The surface that the binder covers on its target, the CI repressor from Arcobacter, is a greasy stretch of helix edged with lysines, beside a second helix end and the loop that follows it. Both the structures and the verdicts below are computed: each label of better or worse is inferred from a predicted complex, and no binding has been measured.

Target, CI repressor: MFILSQYNVQCQAKNTLNCHIGNIILIYKRIKHVREALNFSSQKDFSEALSMPSRTYQSYEQAKVKDIPHTFLEKLNLRYNISIEWLITGEGEMFLKKNRNNEEKDYIELTKQYLELLPYKQQEYYYHKIKSDVLEIEIKENTIINT

Starting binder, a minibinder: MKKKKKKDEEEDELEDAINDAQEKLLDALADVQEDKLKGKSVSREQIYEVYRLYESLVKKVAEAHRKYPDFPKASGYDTFLERVREFIMDLLAQ

The predicted pose of the binder on its target:
Amino acid sequence: MFILSQYNVQCQAKNTLNCHIGNIILIYKRIKHVREALNFSSQKDFSEALSMPSRTYQSYEQAKVKDIPHTFLEKLNLRYNISIEWLITGEGEMFLKKNRNNEEKDYIELTKQYLELLPYKQQEYYYHKIKSDVLEIEIKENTIINT
Amino acid sequence: MKKKKKKDEEEDELEDAINDAQEKLLDALADVQEDKLKGKSVSREQIYEVYRLYESLVKKVAEAHRKYPDFPKASGYDTFLERVREFIMDLLAQ
């Protein structure tokens, strides 16, 4: 499946302004912006990080191919959390929200989501357990002087 | 051996220079397109500068093919140059 071919077909079906070759050029430019944002000064180094042949990656960044496989965009998304929508359209953020797809998780929000799935009694149980653990930590911190 | 290695180095340096020029042209095209999408006017001077960069690159690629008949076909220079020509023609048609 090839992204630029799909984009061109959809553009021709709707109107000619969005099929402008200039918008396609911007996709190639945004690929370069991804590499720079990830602090890869070399196309060779980035291609190695992507586990792909260097000349293949270079052809995408240099607009030397008529189309780009969707698997390349998926690789950027999965490895570096790059928004495919931003890559194709320029709209939105380059990176998806960090706390959902990156190393840091928002455990407060995740815990809230799971608690909402539990019966009320189970929610109450975990509230009291968390409260107890917090109080225990506060007691230990406030009694450090007295052995 | 030395003469062959020197020839390979000259071809590599030529390819690097062409790729650098191509990247500069792509950056210039992208800047024009981004300004266009923001509703800014694209001046004839900007279009002429893009065209100048394009013609310079066409000449470099043609010289490379003349000097090294086996100059890399798989590099996709023809694909890139065709896209740039289309972009410039669209700009001039406004």
């Amino acid at each position: 499946m090839f992204i630029l071919s799909q984009y061109n077909v959809q553009c021709q079906a709707k109107n000619t302004l969005n099929c402008h070759i200039g918008n396609i050029i911007l996709i190639y430019k945004r690929i370069k912006h991804v590499r720079e944002a990830l602090n890869f000064s070399s196309q060779k180094d980035f291609s190695e990080a992507l586990s792909m042949p260097s000349r293949t990656y270079q052809s995408y960044e240099q607009a030397k191919v008529k189309d780009i496989p969707h698997t390349f965009l998926e690789k950027l998304n999965l490895r570096y959390n790059i928004s495919i929508e931003w890559l194709i359209t320029g709209e939105g953020e380059m990176f998806l929200k960090k706390n959902r797809n990156n190393e840091e998780k928002d455990y407060i929000e995740l815990t809230k989501q799971y608690l909402e799935l539990l019966p009320y009694k189970q929610q109450e149980y975990y509230y009291h357990k968390i409260k107890s653990d917090v109080l225990e930590i506060e007691i230990k911190e406030n009694t450090i002087i007295n052995t | 051996m030395k003469k062959k290695k020197k020839k390979d180095e000259e071809e590599d340096e030529l390819e690097d220079a062409i790729n650098d020029a191509q990247e500069k042209l792509l950056d210039a095209l992208a800047d024009v397109q981004e300004d266009k999408l923001k509703g800014k006017s694209v001046s004839r001077e900007q279009i002429y500068e893009v065209y100048r960069l394009y013609e310079s690159l066409v000449k470099k690629v043609a010289e490379a093919h003349r000097k090294y008949p086996d100059f890399p076909k798989a590099s996709g220079y023809d694909t890139f140059l065709e896209r740039v020509r289309e972009f410039i023609m669209d700009l001039l048609a406004q």

On the target, Ile21, Gly22, Ile25 and Leu26 form the greasy stretch, with Lys29 and Lys32 further along the same helix. Gln62 ends the neighboring helix, and Ala63, Lys64, Val65 and Lys66 make up the loop.

The binder meets this surface with two helices. From helix 1, Leu29 packs on Ile25, Gln33 hydrogen-bonds to Asn23, and Glu23, Asp27 and Asp31 form salt bridges with the lysines. From helix 4, Phe87 packs on Ile21, Gly22 and Ile25, Phe80 packs on Ala63, and Arg83 reaches Ile21 and Lys66. This starting design is the first parent.

### Variant 1: E23S, L29Y, Q33N

Applied to the parent, E23S, L29Y and Q33N together are predicted to disfavor binding strongly. The parent stays. All three positions are on helix 1. Glu23 forms a salt bridge with the target's Lys32, Leu29 packs on Ile25, and Gln33 packs on Gly22 and Leu26 while hydrogen-bonding to Asn23. The variant's pose is too uncertain to read new contacts. One possible reason is reach: Asn keeps the amide of Gln but is shorter. The three substitutions cannot be separated.

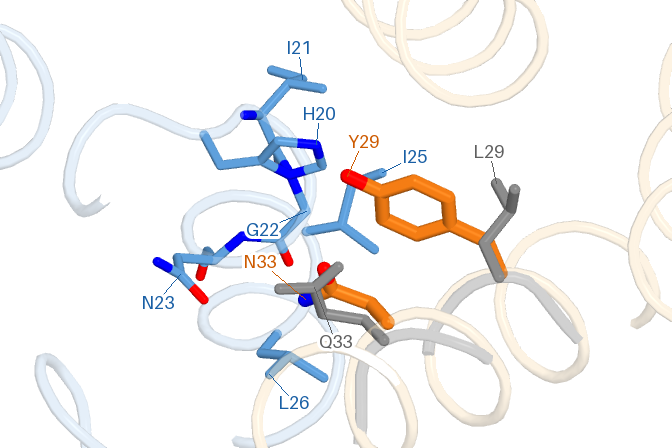
Q33N and L29Y laid onto the earlier design's pose, old side chains gray and new ones orange, near the target's His20, Ile21, Gly22, Asn23, Ile25 and Leu26 in blue. The close-ups each come from a single predicted structure, whose polar contacts are dashed; a bond that most other predictions lack is treated as absent in the text.

### Variant 2: Q22N, V84Y, E86K

Following Q22N, V84Y and E86K, the complex with the target is predicted to be more stable, and this variant becomes the parent. On helix 1, Asn22 keeps the hydrogen bond to the backbone of the target's Gln62 but gives up packing on Gln62 and Lys64. On helix 4, Val84 has no steady contact, whereas Tyr84 lightly touches Ile25, Gln62 and Ala63. Residue 86 loses only a marginal touch on Ile21. Elsewhere, Phe80 now also packs on Lys64, and Glu23 keeps its salt bridge with Lys32 but no longer packs on it. The larger Tyr may simply reach surface that Val cannot, though no single substitution earns the credit.

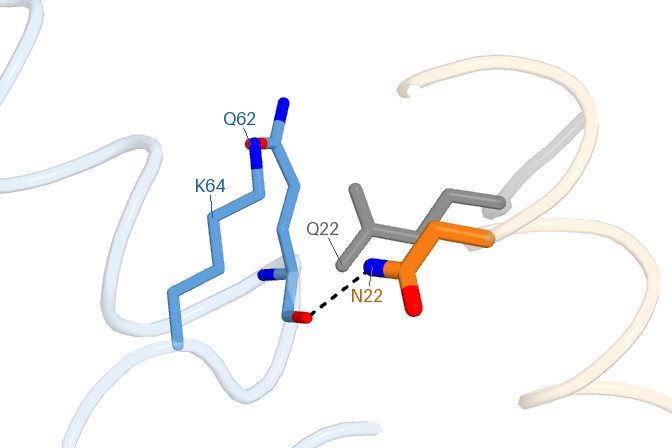
Q22N beside the target's Gln62 and Lys64.

### Variant 3: L29F, E34R, D90G

With L29F, E34R and D90G in place, the binder is predicted to underperform the parent by a wide margin. The parent stays. On helix 1, Leu29 packs on the target's Ile25 and Glu34 on Leu26; on helix 4, Asp90 packs on Asn18. No trustworthy arrangement emerges for the replacements. Phe is bulkier than Leu, so crowding at Ile25 is a possible cause, but E34R also reverses a charge and D90G removes a side chain entirely.

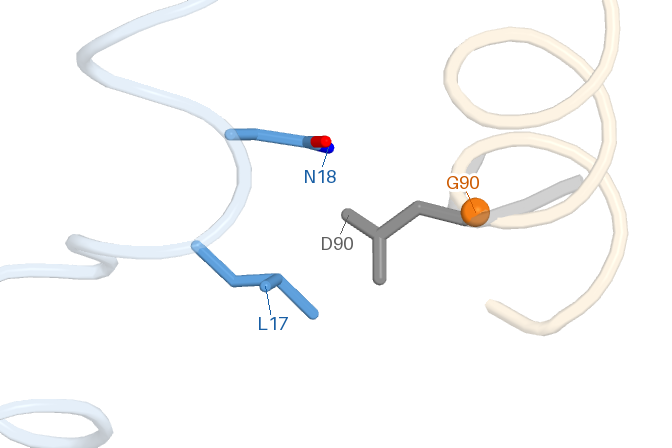
D90G laid onto the earlier design's pose, near the target's Leu17 and Asn18.

### Variant 4: R83Q, D90Y, L91A

The binder with R83Q, D90Y and L91A is predicted to fall far short of the parent, which is kept. All three residues sit on helix 4. In the parent, Arg83 packs on the target's Ile21, Asp90 packs on Asn18, and Leu91 has no steady target contact. The new contacts cannot be read with confidence. Gln is shorter than Arg and may cover Ile21 less well, but D90Y changes size and charge at the same time, so the cause remains open.

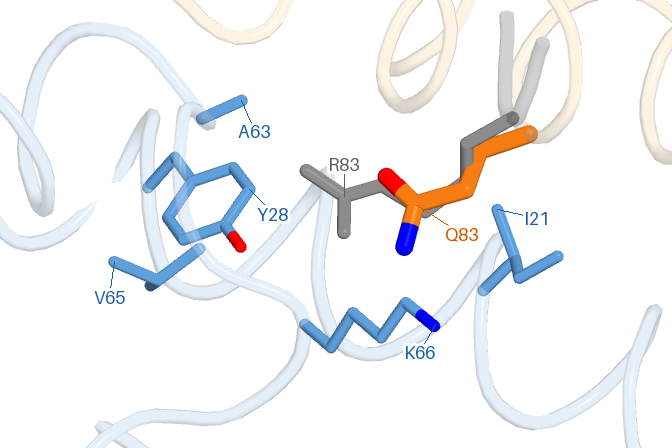
R83Q near the target's Ile21, Tyr28, Ala63, Val65 and Lys66.

### Variant 5: L26F, E34R, D90L

The way I see it, L26F, E34R and D90L are together a large predicted loss for binding. The parent carries on unchanged. Leu26, on helix 1, packs on the target's Gln62 and Ala63; Glu34 packs on Leu26 of the target, and Asp90 on Asn18. The model gives no dependable placement for the new side chains. Phe may be too large for the space Leu26 fills, although the other two substitutions could be just as responsible.

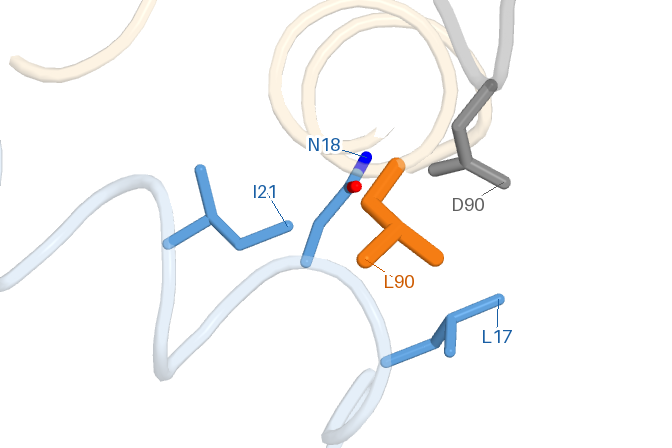
D90L laid onto the earlier design's pose, near the target's Leu17, Asn18 and Ile21.

### Variant 6: L26V, K36E, R83L

Applied to the parent, L26V, K36E and R83L are predicted to disfavor binding by a large margin, so the parent is retained. Leu26 packs on the target's Gln62 and Ala63, and Arg83 packs on Ile21. Lys36, near the end of helix 1, has only a glancing contact with Asn18. What replaces these contacts is unclear. Val is smaller than Leu and may fill the space by Ala63 less completely; R83L, which removes a long charged side chain, is an equally open suspect.

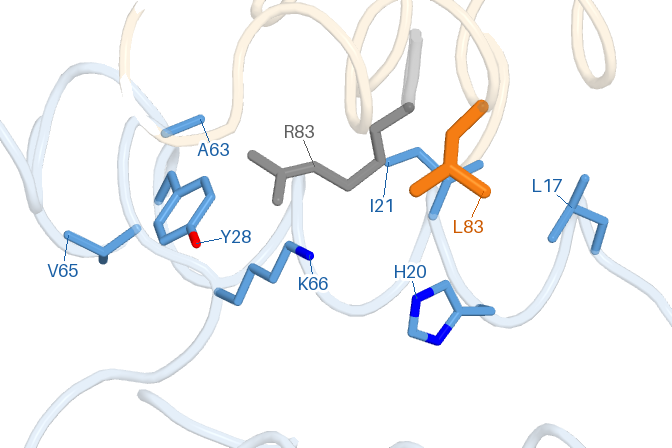
R83L near the target's Leu17, His20, Ile21, Tyr28, Ala63, Val65 and Lys66.

### Variant 7: L26H, D27N

Following L26H and D27N, the complex with the target is predicted to be much less stable. The parent remains in place. These neighbors on helix 1 do different jobs: Leu26 packs on the target's Gln62 and Ala63, while Asp27 forms a salt bridge with Lys32. The variant's interface is not resolved well enough to compare. His is more polar than Leu, which may suit the packing beside Ala63 poorly. Asn also lacks the charge for a salt bridge, and the two effects are not isolated.

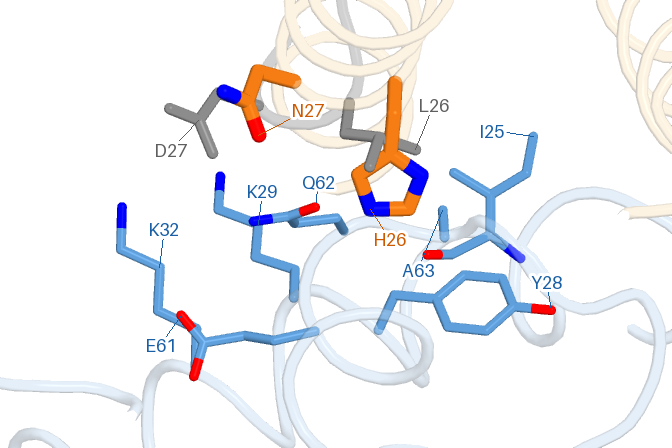
L26H and D27N near the target's Ile25, Tyr28, Lys29, Lys32, Glu61, Gln62 and Ala63.

### Variant 8: Q33A, Y84L

With Q33A and Y84L in place, the binder is predicted to trail the parent badly, and the parent stands. Gln33 on helix 1 packs on the target's Gly22 and Leu26 and hydrogen-bonds to Asn23. Tyr84 on helix 4 makes only light contact with Ile25, Gln62 and Ala63. The prediction is too unsure to show what follows. The likelier reason is that Ala has no side-chain amide and cannot replace the hydrogen bond to Asn23, but Y84L may contribute.

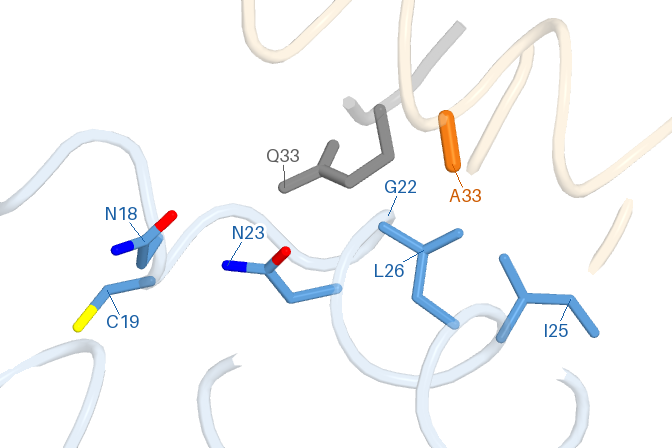
Q33A near the target's Asn18, Cys19, Gly22, Asn23, Ile25 and Leu26.

### Variant 9: E15Q, E23D, L26V

The binder with E15Q, E23D and L26V is predicted to underperform the parent heavily. The parent is not replaced. On helix 1, Glu15 forms a salt bridge with the target's Arg55, Glu23 forms one with Lys32, and Leu26 packs on Gln62 and Ala63. None of these can be followed reliably into the variant. Gln is neutral, so the salt bridge to Arg55 cannot survive E15Q. Whether that matters more than the shorter acid at 23 or the smaller Val at 26 is unknown.

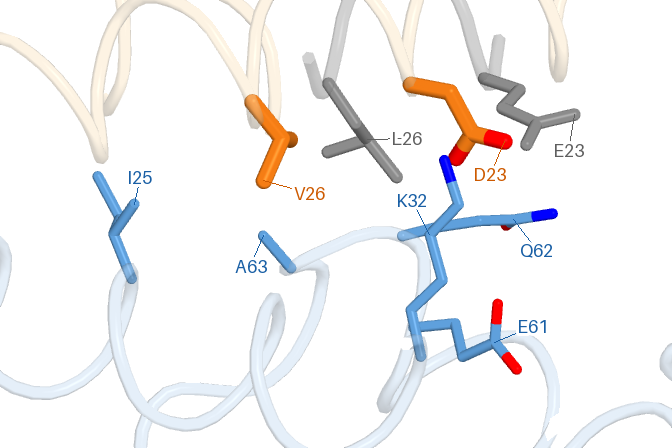
L26V and E23D near the target's Ile25, Lys32, Glu61, Gln62 and Ala63.

### Variant 10: D27E, F87Y

The way I see it, D27E with F87Y is a predicted loss for binding, a plain one rather than a large one. The parent holds. Here the contacts can be read. On helix 1, Glu27 keeps the salt bridge with the target's Lys32. On helix 4, Phe87 packs on Asn18, Ile21 and Gly22, whereas Tyr87 keeps only Ile21. The added hydroxyl makes the ring more polar, which may suit this greasy spot less well. The lost packing points toward position 87 without proving it.

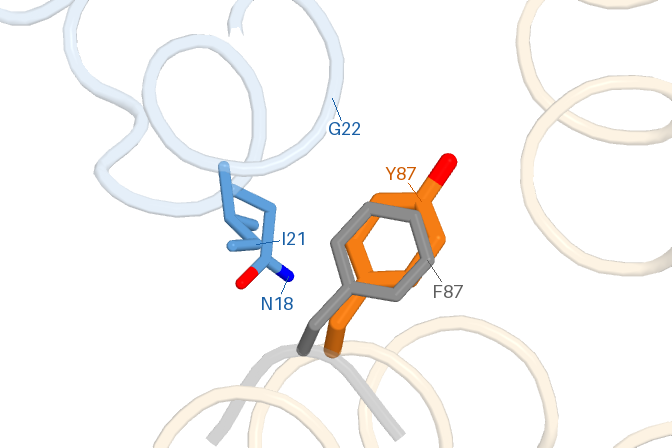
F87Y near the target's Asn18, Ile21 and Gly22.

### Variant 11: E34G, K73I, F87L

Applied to the parent, E34G, K73I and F87L are predicted to disfavor binding strongly. The parent continues. Glu34 packs on the target's Leu26, and Phe87 on Asn18, Ile21 and Gly22. Lys73, on helix 3, sits near Arg55 with the same charge, so K73I removes a repulsion and still the whole variant falls. Its pose is not dependable. Leu lacks the aromatic ring of Phe and may cover less of the target, though E34G is not ruled out.

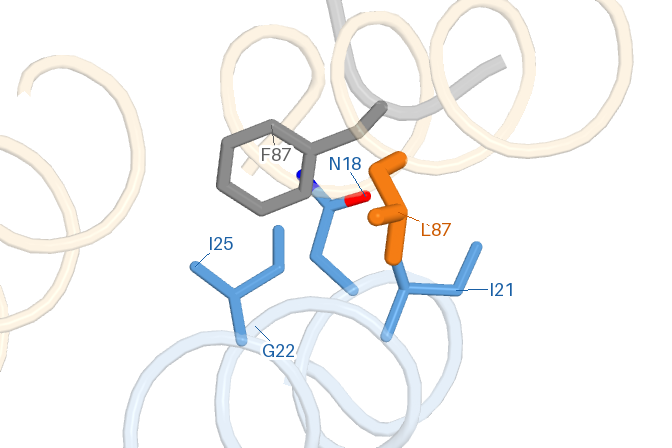
F87L laid onto the earlier design's pose, near the target's Asn18, Ile21, Gly22 and Ile25.

### Variant 12: L29R, F87D

Following L29R and F87D, the complex with the target is predicted to be far less stable, and the parent is unchanged. Leu29 packs on the target's Ile25 from helix 1; Phe87 packs on Asn18, Ile21 and Gly22 from helix 4. The replacements have no reliably modelled contacts. Both substitutions put a charge where a greasy side chain faces isoleucine, a poor chemical match that probably explains the drop, without showing which one costs more.

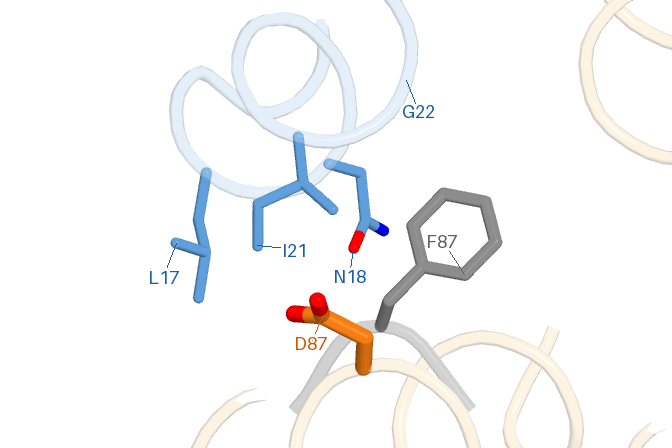
F87D near the target's Leu17, Asn18, Ile21 and Gly22.

### Variant 13: F80N, D90E

With F80N and D90E in place, the binder is predicted to outperform the parent by a wide margin, and it becomes the new parent. Both positions are on helix 4. Phe80 packs on the target's Ala63 and Lys64; Asn80 instead hydrogen-bonds to Tyr28 and to the backbone of Ala63 and Val65. Asp90 packs on Asn18, while Glu90 hydrogen-bonds to His20. Nearby, Thr79 gains a hydrogen bond to the backbone of Lys64 and packs on Lys64 and Val65. There are costs: Asn19 loses its hydrogen bond to Lys64, Asp27 its salt bridge with Lys32, and Phe87 its packing on Gly22. A polar amide can pair with the exposed loop backbone as a Phe ring cannot, which is a likely reason, but D90E shares the result.

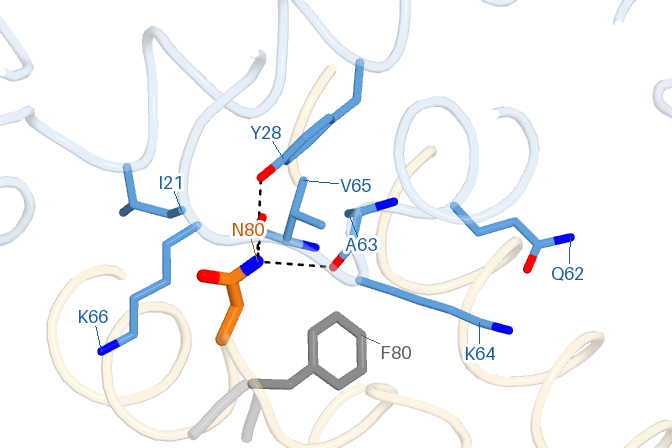
F80N near the target's Ile21, Tyr28, Gln62, Ala63, Lys64, Val65 and Lys66.

### Variant 14: D16A, K36R

The binder with D16A and K36R is predicted to match the parent, which is kept. Both positions are on helix 1, and neither has a steady target contact beforehand. Ala16 still has none, and Arg36 only grazes the target's His20. Other contacts shift: Leu26 now packs on Ile25 and Phe87 on Gly22, while Asn80 loses its hydrogen bond to Tyr28. K36R preserves the positive charge at a peripheral position, so a small effect is unsurprising.

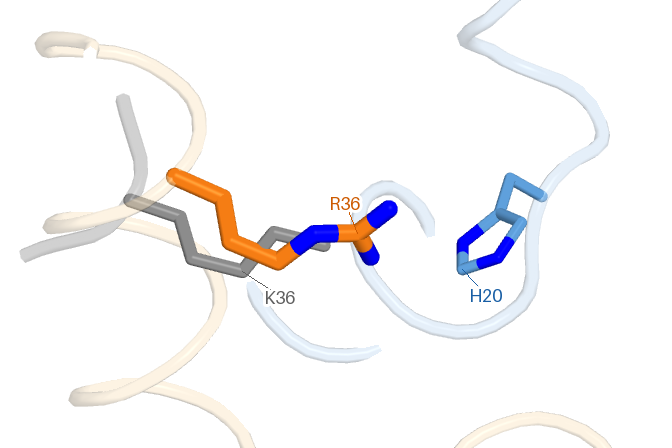
K36R near the target's His20.

### Variant 15: N19D, S41E

The way I see it, N19D with S41E is a predicted non-event for binding. The parent stays as it is. Residue 19, on helix 1, touches the target's Gln62 only lightly, whether Asn or Asp. Residue 41, in a loop, has no steady contact as either Ser or Glu. Both substitutions add negative charge, yet no new salt bridge appears, which fits the lack of change.

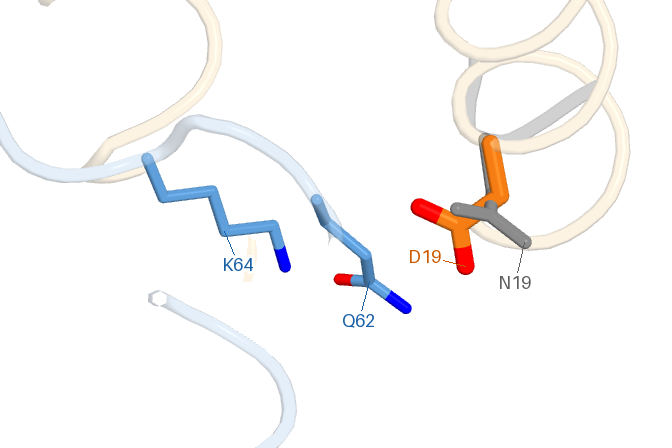
N19D near the target's Gln62 and Lys64.

### Variant 16: E13A, D78G, T79Y

Applied to the parent, E13A, D78G and T79Y are predicted to disfavor binding, to a plain degree. The parent is retained. Residues 13 and 78 have no steady contact before or after. Thr79, at the start of helix 4, hydrogen-bonds to the backbone of the target's Lys64 and packs on Lys64, Val65 and Lys66; Tyr79 keeps none of this, though Phe87 gains packing on Ile25. Tyr may be too bulky to sit against the loop as Thr does, but D78G next door could also disturb the position.

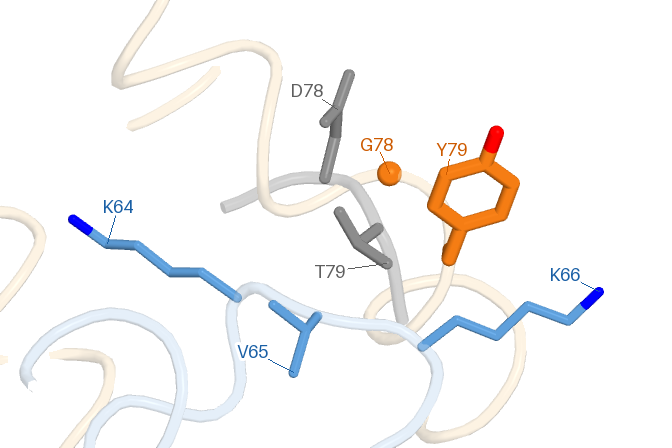
T79Y and D78G near the target's Lys64, Val65 and Lys66.

### The final design

The best design overall is the variant with F80N and D90E, built on Q22N, V84Y and E86K. It is predicted to be far better than the starting binder.

Final binder: MKKKKKKDEEEDELEDAINDANEKLLDALADVQEDKLKGKSVSREQIYEVYRLYESLVKKVAEAHRKYPDFPKASGYDTNLERYRKFIMELLAQ

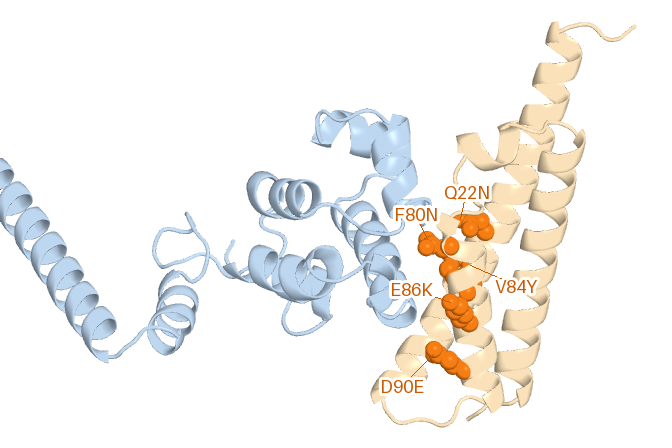
The whole final complex, target pale blue and binder pale orange, with the side chains that differ from the start as orange spheres.

### What this target wants from a binder

The predictions favor a greasy core on the target's Ile21 and Ile25, met by Leu29 and Phe87 of the binder. Leu26 belongs with them, packing on Gln62 and Ala63. Larger, smaller or polar replacements at 26, larger ones at 29, and Tyr, Leu or Asp at 87 all accompany losses, though always alongside other substitutions.

Around that core, the target's loop favors small polar side chains: Asn80 and Thr79 both hydrogen-bond to its backbone, and Asn22 does the same at Gln62. Gln33 suits Asn23 by length and amide together, as both Asn and Ala accompany large losses. Arg83 is best kept long, since Gln and Leu fare badly in company. Glu23 is a sensible partner for Lys32, and Glu90 for His20, where Gly, Tyr and Leu at 90 appear only in much weaker variants.

What to avoid is charge against the isoleucines, bulk at position 79, and trimming side chains that already fit. Positions 16, 19, 36 and 41 offer little leverage in the conservative or peripheral changes that leave binding level, though K36E sits in a variant that falls sharply. Because most substitutions come in groups, these are leanings, and single changes would be the way to test them.